# Nanobody variants against a ribonuclease P protein

Target, the ribonuclease P protein component from Actinomycetota: MLARENRLRTAEDFRSTMKHGRKATNQHLVIYLNRVDSPHPPRFGFVVAKTVGSAVQRNLVKRRSRAAIRERLSSFQTGDSLVLRALPGLPGLSWNEFLEELDQSLAKLAVSEIR

Starting nanobody, 118 residues: QGQLVESGGGLVQPGGSLRLSCADAGDFSNWYQFAWYRQAPGKERELVARIIGGTTTDYADFVKGRFTISRDNAKSTLYLQMNSLKPEDTAMYYCARGKILRPTPDYWGQGTRVTVSA

A model of the two together, with the target as the first chain:
Amino acid sequence: MLARENRLRTAEDFRSTMKHGRKATNQHLVIYLNRVDSPHPPRFGFVVAKTVGSAVQRNLVKRRSRAAIRERLSSFQTGDSLVLRALPGLPGLSWNEFLEELDQSLAKLAVSEIR
Amino acid sequence: QGQLVESGGGLVQPGGSLRLSCADAGDFSNWYQFAWYRQAPGKERELVARIIGGTTTDYADFVKGRFTISRDNAKSTLYLQMNSLKPEDTAMYYCARGKILRPTPDYWGQGTRVTVSA
Repeated sequence: MLARENRLRTAEDFRSTMKHGRKATNQHLVIYLNRVDSPHPPRFGFVVAKTVGSAVQRNLVKRRSRAAIRERLSSFQTGDSLVLRALPGLPGLSWNEFLEELDQSLAKLAVSEIR
Repeated sequence: QGQLVESGGGLVQPGGSLRLSCADAGDFSNWYQFAWYRQAPGKERELVARIIGGTTTDYADFVKGRFTISRDNAKSTLYLQMNSLKPEDTAMYYCARGKILRPTPDYWGQGTRVTVSA
């Protein structure tokens, strides 16, 4: 479970993150990271449209995404905003397959960040 | 978790090869990055190579295909295979670990010396 301070709350926060953030696309998910000089704690949002699956499947994706991000909080800094957008097929992955796609996507962003 | 301990440095002729090892690198989780840095006399420490998220590698431009970073999860060991060594590769080489999206490593080894000269 993500702490309340670590959640994106408004539609504008989601839109701004996806518009201005750097994007990493994988087979079953897309992540957007907007890193700005701001005092807010890192904040995360999850976009899981109905096309991703049933209500049960969509809730599974949200729960997995929150758990995975919680374990990785120390990799983020103040002023970070991240959106994870689920794609069709994501609910069908094993936990380890999900983590591999997430970590590969974060690694793509990490390479761009240092260059 | 272990301490980063580098080995494999030494004196080698131009064109030679060395394999650096970094033992006790700890848990190689996918949300860490592991790297080799180097520092030549009078210069600032610079990135040589890193492995991010278990599979993604990134090399400094000066490497130009001569070096290969790898890891062995079972032995908790990070490697740098250095081929076609040049005198300008002479430096102290450091193993480092950090969080995947943090620019600065958290944890550094003591270094191993590489000298490339005729």

The site was mostly helical, taking in the target's Arg72 to Phe76, the stretch from Asp103 to Arg115, and the strand residues Leu33 and Arg35. The nanobody's CDR3 loop reached across it, with Ile100 and Leu101 on hydrophobic side chains and Lys99 and Arg102 beside the target's Ser74 and Ser75. CDR1 touched the target's Arg72 and Asp103, while CDR2 lay along its C-terminal end.

Residues are numbered sequentially along each chain, without an antibody numbering scheme. All structures and binding outcomes here were computed, and none was measured.

## CDR3 and the edge of CDR2

The model indicated that I100L with R102A weakened the interface relative to the starting design, which remained the baseline. Binder Ile100 had rested on the target's Leu106 and Ala107, and binder Arg102 had touched Ser75 and hydrogen-bonded to the backbone of Ser74 and Phe76. The variant could not be placed reliably on the target. Alanine cannot make arginine's side-chain hydrogen bonds, a plausible cost, but the two substitutions were not separated.

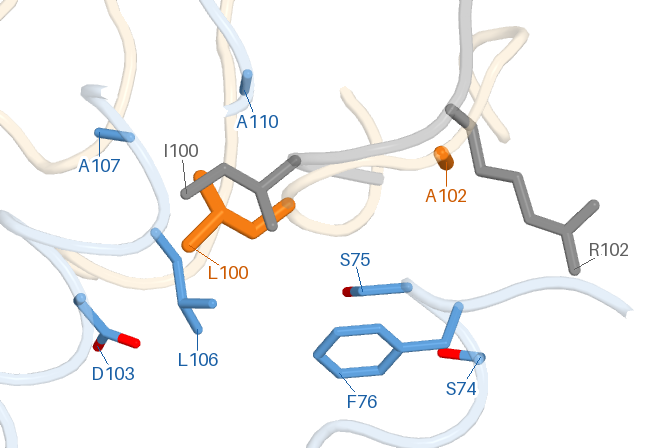
I100L and R102A near target Ser74, Phe76, Leu106 and Ala107, with old side chains in gray, new ones in orange and target residues in blue. Only one of the repeated predictions is pictured each time, with dashes for its possible hydrogen bonds; the discussion ignores those that don't recur across predictions.

Y59R was assessed next, and the binder was predicted to perform like the baseline. Binder Tyr59 had made a backbone hydrogen bond to the target's last residue, Arg115, whereas Arg59 held no consistent contact. That terminal bond therefore seemed to contribute little. The substitution was not kept.

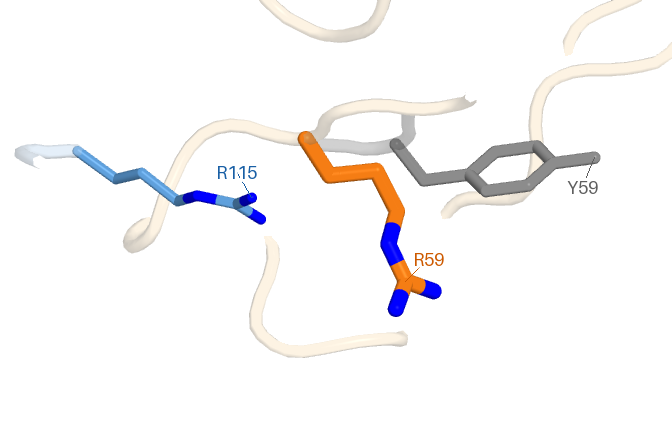
Y59R beside target Arg115.

## CDR1 beside target Arg72

The W31R variant's predicted binding surpassed the baseline's, and it became the new baseline. Tryptophan and arginine both lay against target Arg72. Elsewhere, binder Arg102 gained contact with target Gln77, and binder Ile100 lost Ala107. A flexible side chain may have suited this charged patch better than a bulky ring, although the contacts gave no clear explanation.

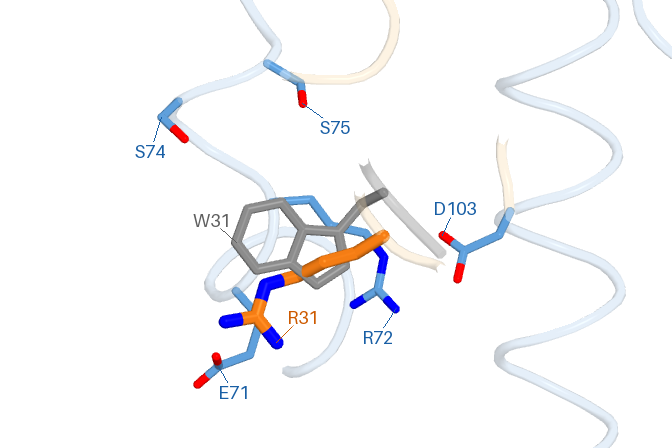
W31R with target Glu71, Arg72 and Asp103.

The R31I variant was expected to bind about as tightly as the baseline, so Arg31 stayed. Isoleucine still leaned on target Arg72, while binder Asp58 picked up Val111 and binder Arg102 let go of Gln77. Since a nonpolar residue did as well, positive charge at position 31 was apparently not required.

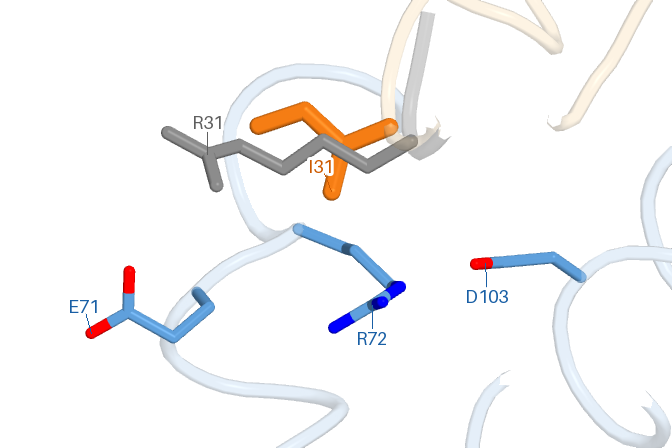
R31I with target Glu71, Arg72 and Asp103.

## CDR2 and CDR3 along the helices

G54S with I100M made predicted binding stronger, and both were carried forward. Binder Gly54 had lacked a stable contact, but Ser54 hydrogen-bonded to target Glu100. Where binder Ile100 had touched only Leu106, Met100 spanned the target's Asp103, Leu106 and Ala107 and made a backbone hydrogen bond to Ser75. Binder Asn30 also gained a hydrogen bond to Glu100, and binder Ile52 reached Val111.

A hydroxyl is a good partner for a carboxylate, and unbranched methionine can extend along a helix surface. Either substitution, or both, could have supplied the gain.

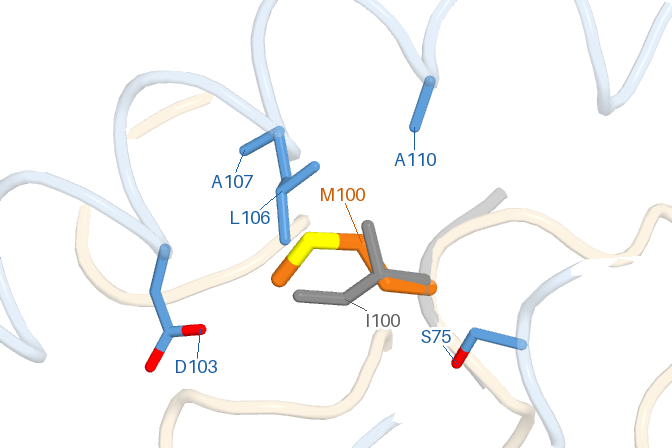
I100M among target Ser75, Asp103, Leu106 and Ala107.

In the calculations, R50W with K99N seemed to hurt binding badly, and the pair was dropped. Binder Trp50 met target Ile114 as arginine had. Binder Asn99 kept lysine's contacts with Ser74 and Ser75 and added a hydrogen bond to Ser74. However, binder Arg102 lost its bond to the Ser74 backbone, Leu101 came off target Ser75, and Thr56 came off target Ala107. The new hydrogen bond apparently did not offset these losses, which could not be assigned to either substitution alone.

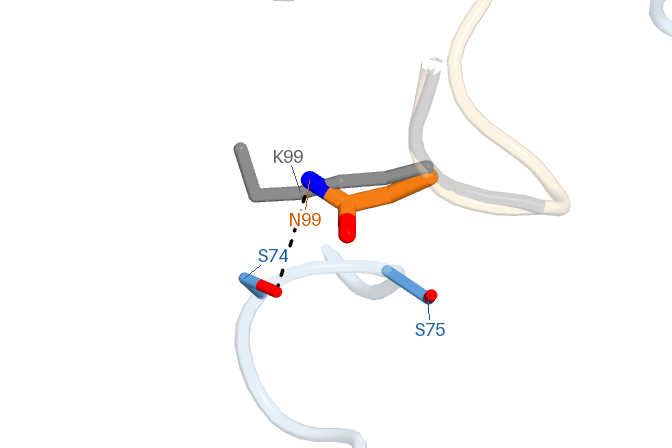
K99N beside target Ser74 and Ser75.

The model indicated that I52L with K99L strengthened the interface, and this variant became the baseline. Binder Leu52 retained the target's Ala107 and Val111 but gave up Ala110. Binder Leu99 lay on Ser74 and Ser75 just as lysine had, and Met100 lost target Asp103. Leucine is a reasonable match for an alanine and valine surface, but these contacts did not explain the improvement.

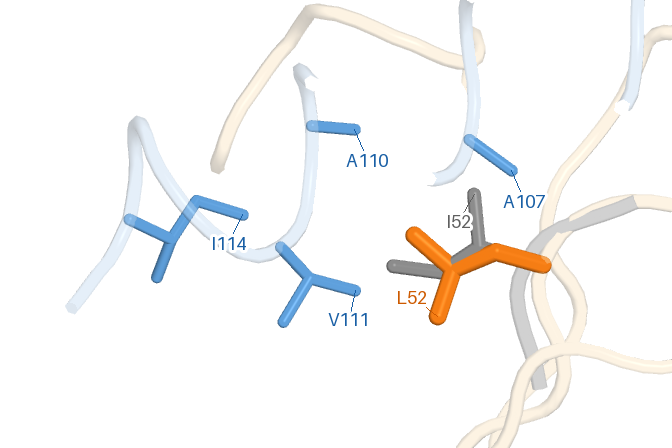
I52L with target Ala107, Ala110, Val111 and Ile114.

## Contacts across the three loops

When R31N with R50L was assessed, the binder was predicted to fall far below the baseline, and neither was kept. In the current baseline, binder Arg31 formed a salt bridge with target Glu71 and a hydrogen bond to its backbone, while lying against the like-charged Arg72. The shorter Asn31 touched and hydrogen-bonded to Arg72 but missed Glu71. Binder Leu50 still met target Ile114.

Binder Gln33 and Asp58 gained contacts with Ile114 and Val111, respectively. Against that, the hydrogen bonds from Asn30 to target Glu100 and from Met100 to target Ser75 disappeared, as did the contact of Leu101 with target Leu33. This suggested a shift in how the whole binder sat.

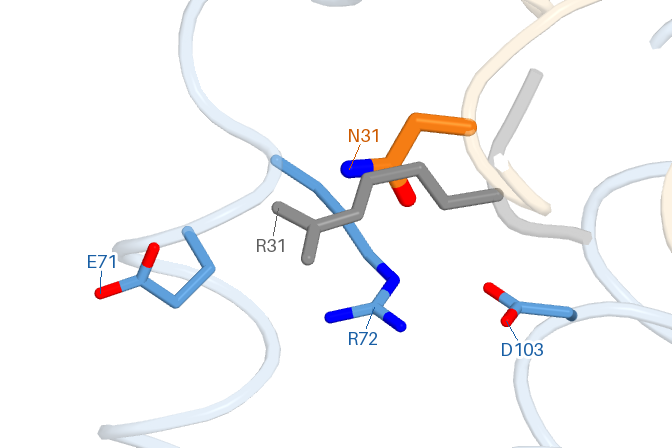
R31N with target Glu71, Arg72 and Asp103.

Computed binding for the N30G and L101I variant was far poorer than the baseline's, so it was set aside. Binder Gly30 lost asparagine's hydrogen bond to target Glu100 and only grazed Asp103. Binder Leu101 had nestled among the target's Leu33, Ser75, Phe76, Leu109 and Ala110. Ile101 kept the backbone hydrogen bond to Arg35 but exchanged Leu33 and Leu109 for Leu106. Isoleucine branches closer to the backbone and may have fitted this pocket less well, though the loss at position 30 could also have been responsible.

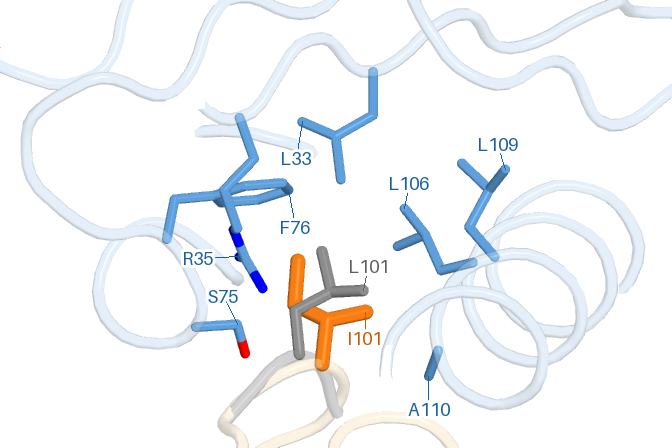
L101I among target Leu33, Arg35, Phe76, Leu106 and Leu109.

## The rim near target Val111 and Ile114

The P103I variant was predicted to bind about as tightly as the baseline and was not adopted. Binder Pro103 had only brushed target Ile114, whereas Ile103 packed against it. Fuller hydrophobic contact at this edge brought no evident benefit.

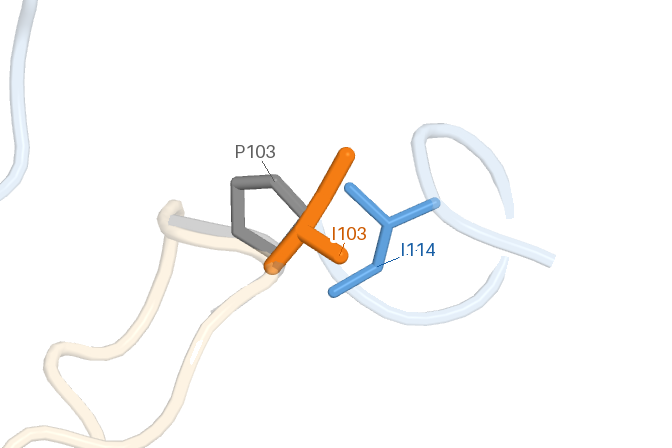
P103I beside target Ile114.

T56V made no appreciable difference to modelled binding, and threonine stayed. Replacing the hydroxyl with a methyl group turned glancing contacts with the target's Ala107 and Val111 into closer packing, while binder Leu101 lost target Leu109. The changes may have cancelled, or both may have been minor.

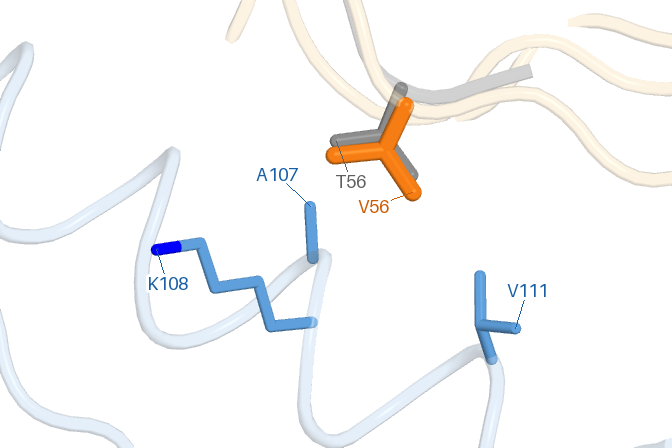
T56V with target Ala107, Lys108 and Val111.

## The helix face from target Glu100 to Ala107

S54G with M100L seemed to hurt predicted binding and was not retained. Binder Leu100 reproduced methionine's contacts with Leu106 and Ala107 and its backbone bond to Ser75. Target Glu100, however, lost its hydrogen bonds from both binder Ser54 and Asn30, the latter now resting on Asp103. The contacts pointed toward the missing serine, without excluding a cost from leucine.

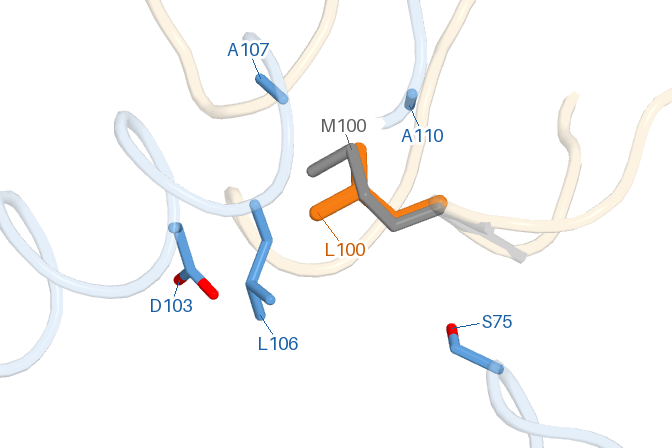
M100L among target Ser75, Asp103, Leu106 and Ala107.

According to the model, M100G greatly weakened the interface, so methionine stayed. Binder Met100 had covered the target's Leu106 and Ala107 and bonded through the backbone to Ser75. With glycine, no reliable binding arrangement emerged. This single substitution showed the position's importance, probably because glycine removed the hydrophobic packing and also loosened CDR3.

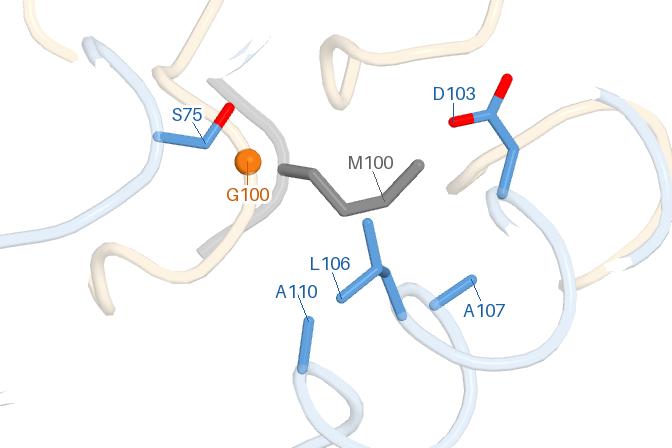
M100G with target Ser75, Leu106 and Ala107.

## CDR1 and the charged side of the site

Assessment of R31T with R50M gave a binder predicted to underperform the baseline by a wide margin, and both were discarded. Binder Thr31 touched target Arg72 but lacked arginine's bonds to Glu71, while Met50 kept target Ile114 and added Arg115. Binder Leu52 lost Val111, Met100 lost its backbone bond to Ser75, and Leu101 lost Leu33.

Replacing binder Arg50 with tryptophan, leucine or methionine had now accompanied a large decline each time, despite continued contact with Ile114. Arginine may have helped position the neighbouring loops, but each of those variants carried a second substitution.

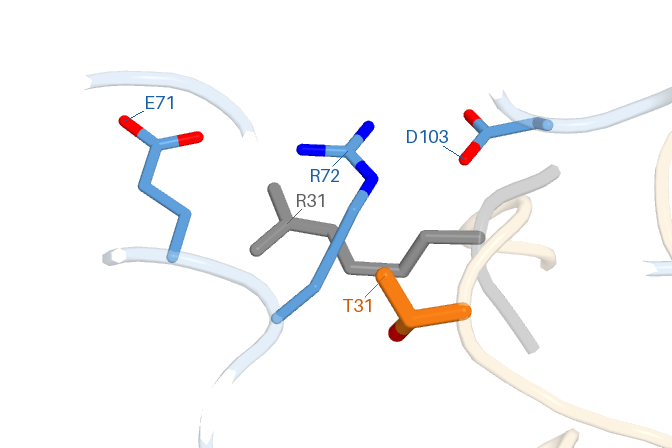
R31T with target Glu71, Arg72 and Asp103.

The N30R and S54H variant's predicted binding fell far short of the baseline's, and it was not carried forward. Binder Arg30 replaced asparagine's hydrogen bond to target Glu100 with a salt bridge and touched the target's Leu99 and Asp103. Binder His54 hydrogen-bonded to Glu100 as serine had. These contacts looked favourable and did not account for the result. Two larger side chains may have crowded around the same glutamate.

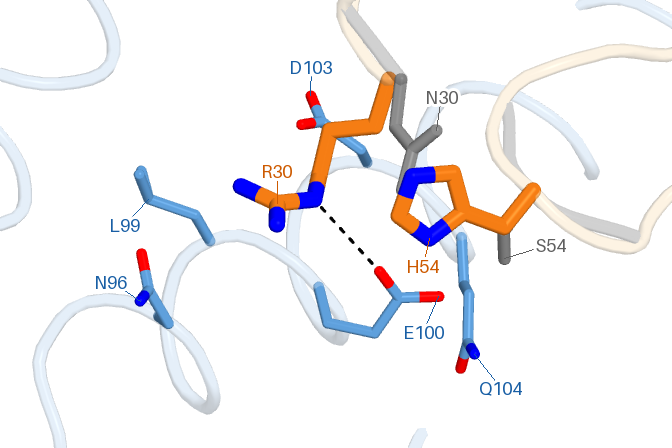
N30R and S54H near target Leu99, Glu100 and Asp103.

The R31K and L99K variant was computed to bind more tightly than the baseline and replaced it. Binder Lys31 stayed against target Arg72, with neither arginine's bonds to Glu71 nor its close approach of like charges. Binder Lys99, the starting residue restored, kept the contacts with Ser74 and Ser75, and Leu101 gained a backbone hydrogen bond to target Ser75.

Reduced repulsion and the added bond may have helped. Both K99L and its reversal had appeared in improved pairs, so no preference between those residues was established.

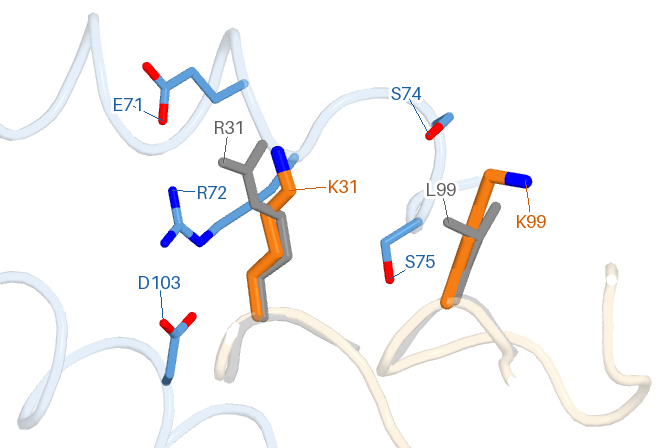
R31K and L99K with target Glu71, Arg72, Ser74 and Ser75.

## The hydrophobic patch around target Ala107

L52Y with M100L made predicted binding weaker, and the baseline stood. Binder Tyr52 touched the target's Ala107, Ala110 and Val111, all of which Leu52 reached in this baseline. Binder Leu100 kept Leu106, Ala107 and the backbone bond to Ser75, but lacked the Asp103 contact that methionine had regained. Tyrosine's bulk or leucine's shorter reach could have been responsible. Leucine at position 100 appeared only in poorer variants, though never on its own.

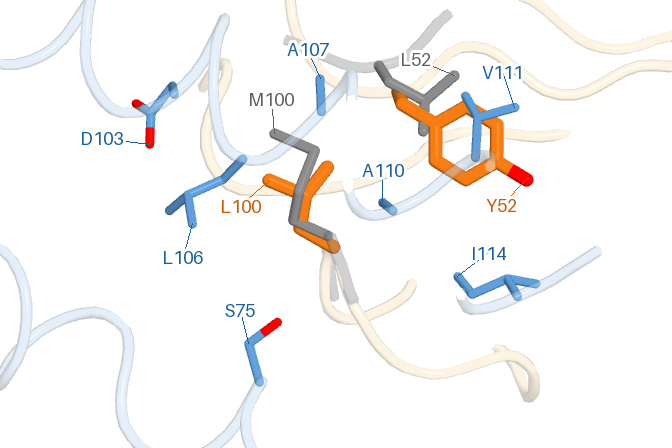
L52Y and M100L with target Asp103, Leu106, Ala107, Ala110 and Val111.

## The whole interface

The best design was the R31K and L99K variant. It differed from the start by W31K, I52L, G54S and I100M, ranked far above it in predicted binding, and had a confidently modelled interface.

Final sequence: QGQLVESGGGLVQPGGSLRLSCADAGDFSNKYQFAWYRQAPGKERELVARILGSTTTDYADFVKGRFTISRDNAKSTLYLQMNSLKPEDTAMYYCARGKMLRPTPDYWGQGTRVTVSA

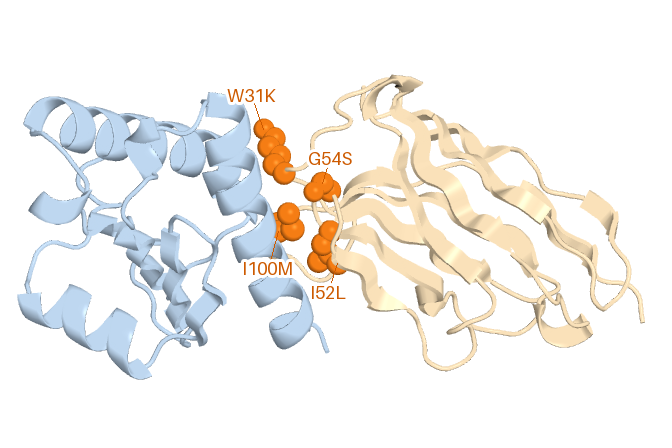
The final complex, with the target in pale blue, the binder in pale orange and side chains that differ from the start as orange spheres.

The predictions favoured a hydrophobic centre in CDR3, with long, flexible Met100 across the target's Asp103, Leu106 and Ala107, and Leu101 among Leu33, Phe76, Leu109 and Ala110. Backbone hydrogen bonds to the target's Arg35 and Ser75 accompanied this packing, as did the bonds from binder Arg102 to the backbone of Ser74 and Phe76.

Around that centre, the favoured binder had small hydrogen-bond donors, Asn30 and Ser54, facing target Glu100. It placed aliphatic Leu52 on the target's Ala107 and Val111 and kept Arg50 beside Ile114. Binder position 31 accepted lysine, arginine or isoleucine against target Arg72, and position 99 accepted lysine or leucine. Extra hydrophobic contact from positions 56 and 103 brought no predicted gain.

The clearest things to avoid in the binder were glycine at 100 and tryptophan at 31. On the less direct evidence of paired substitutions, the predictions also disfavoured hydrophobic replacements for Arg50, removing or enlarging the donors at 30 and 54, short polar residues at 31 or 99, tyrosine at 52, leucine at 100, isoleucine at 101 and alanine at 102.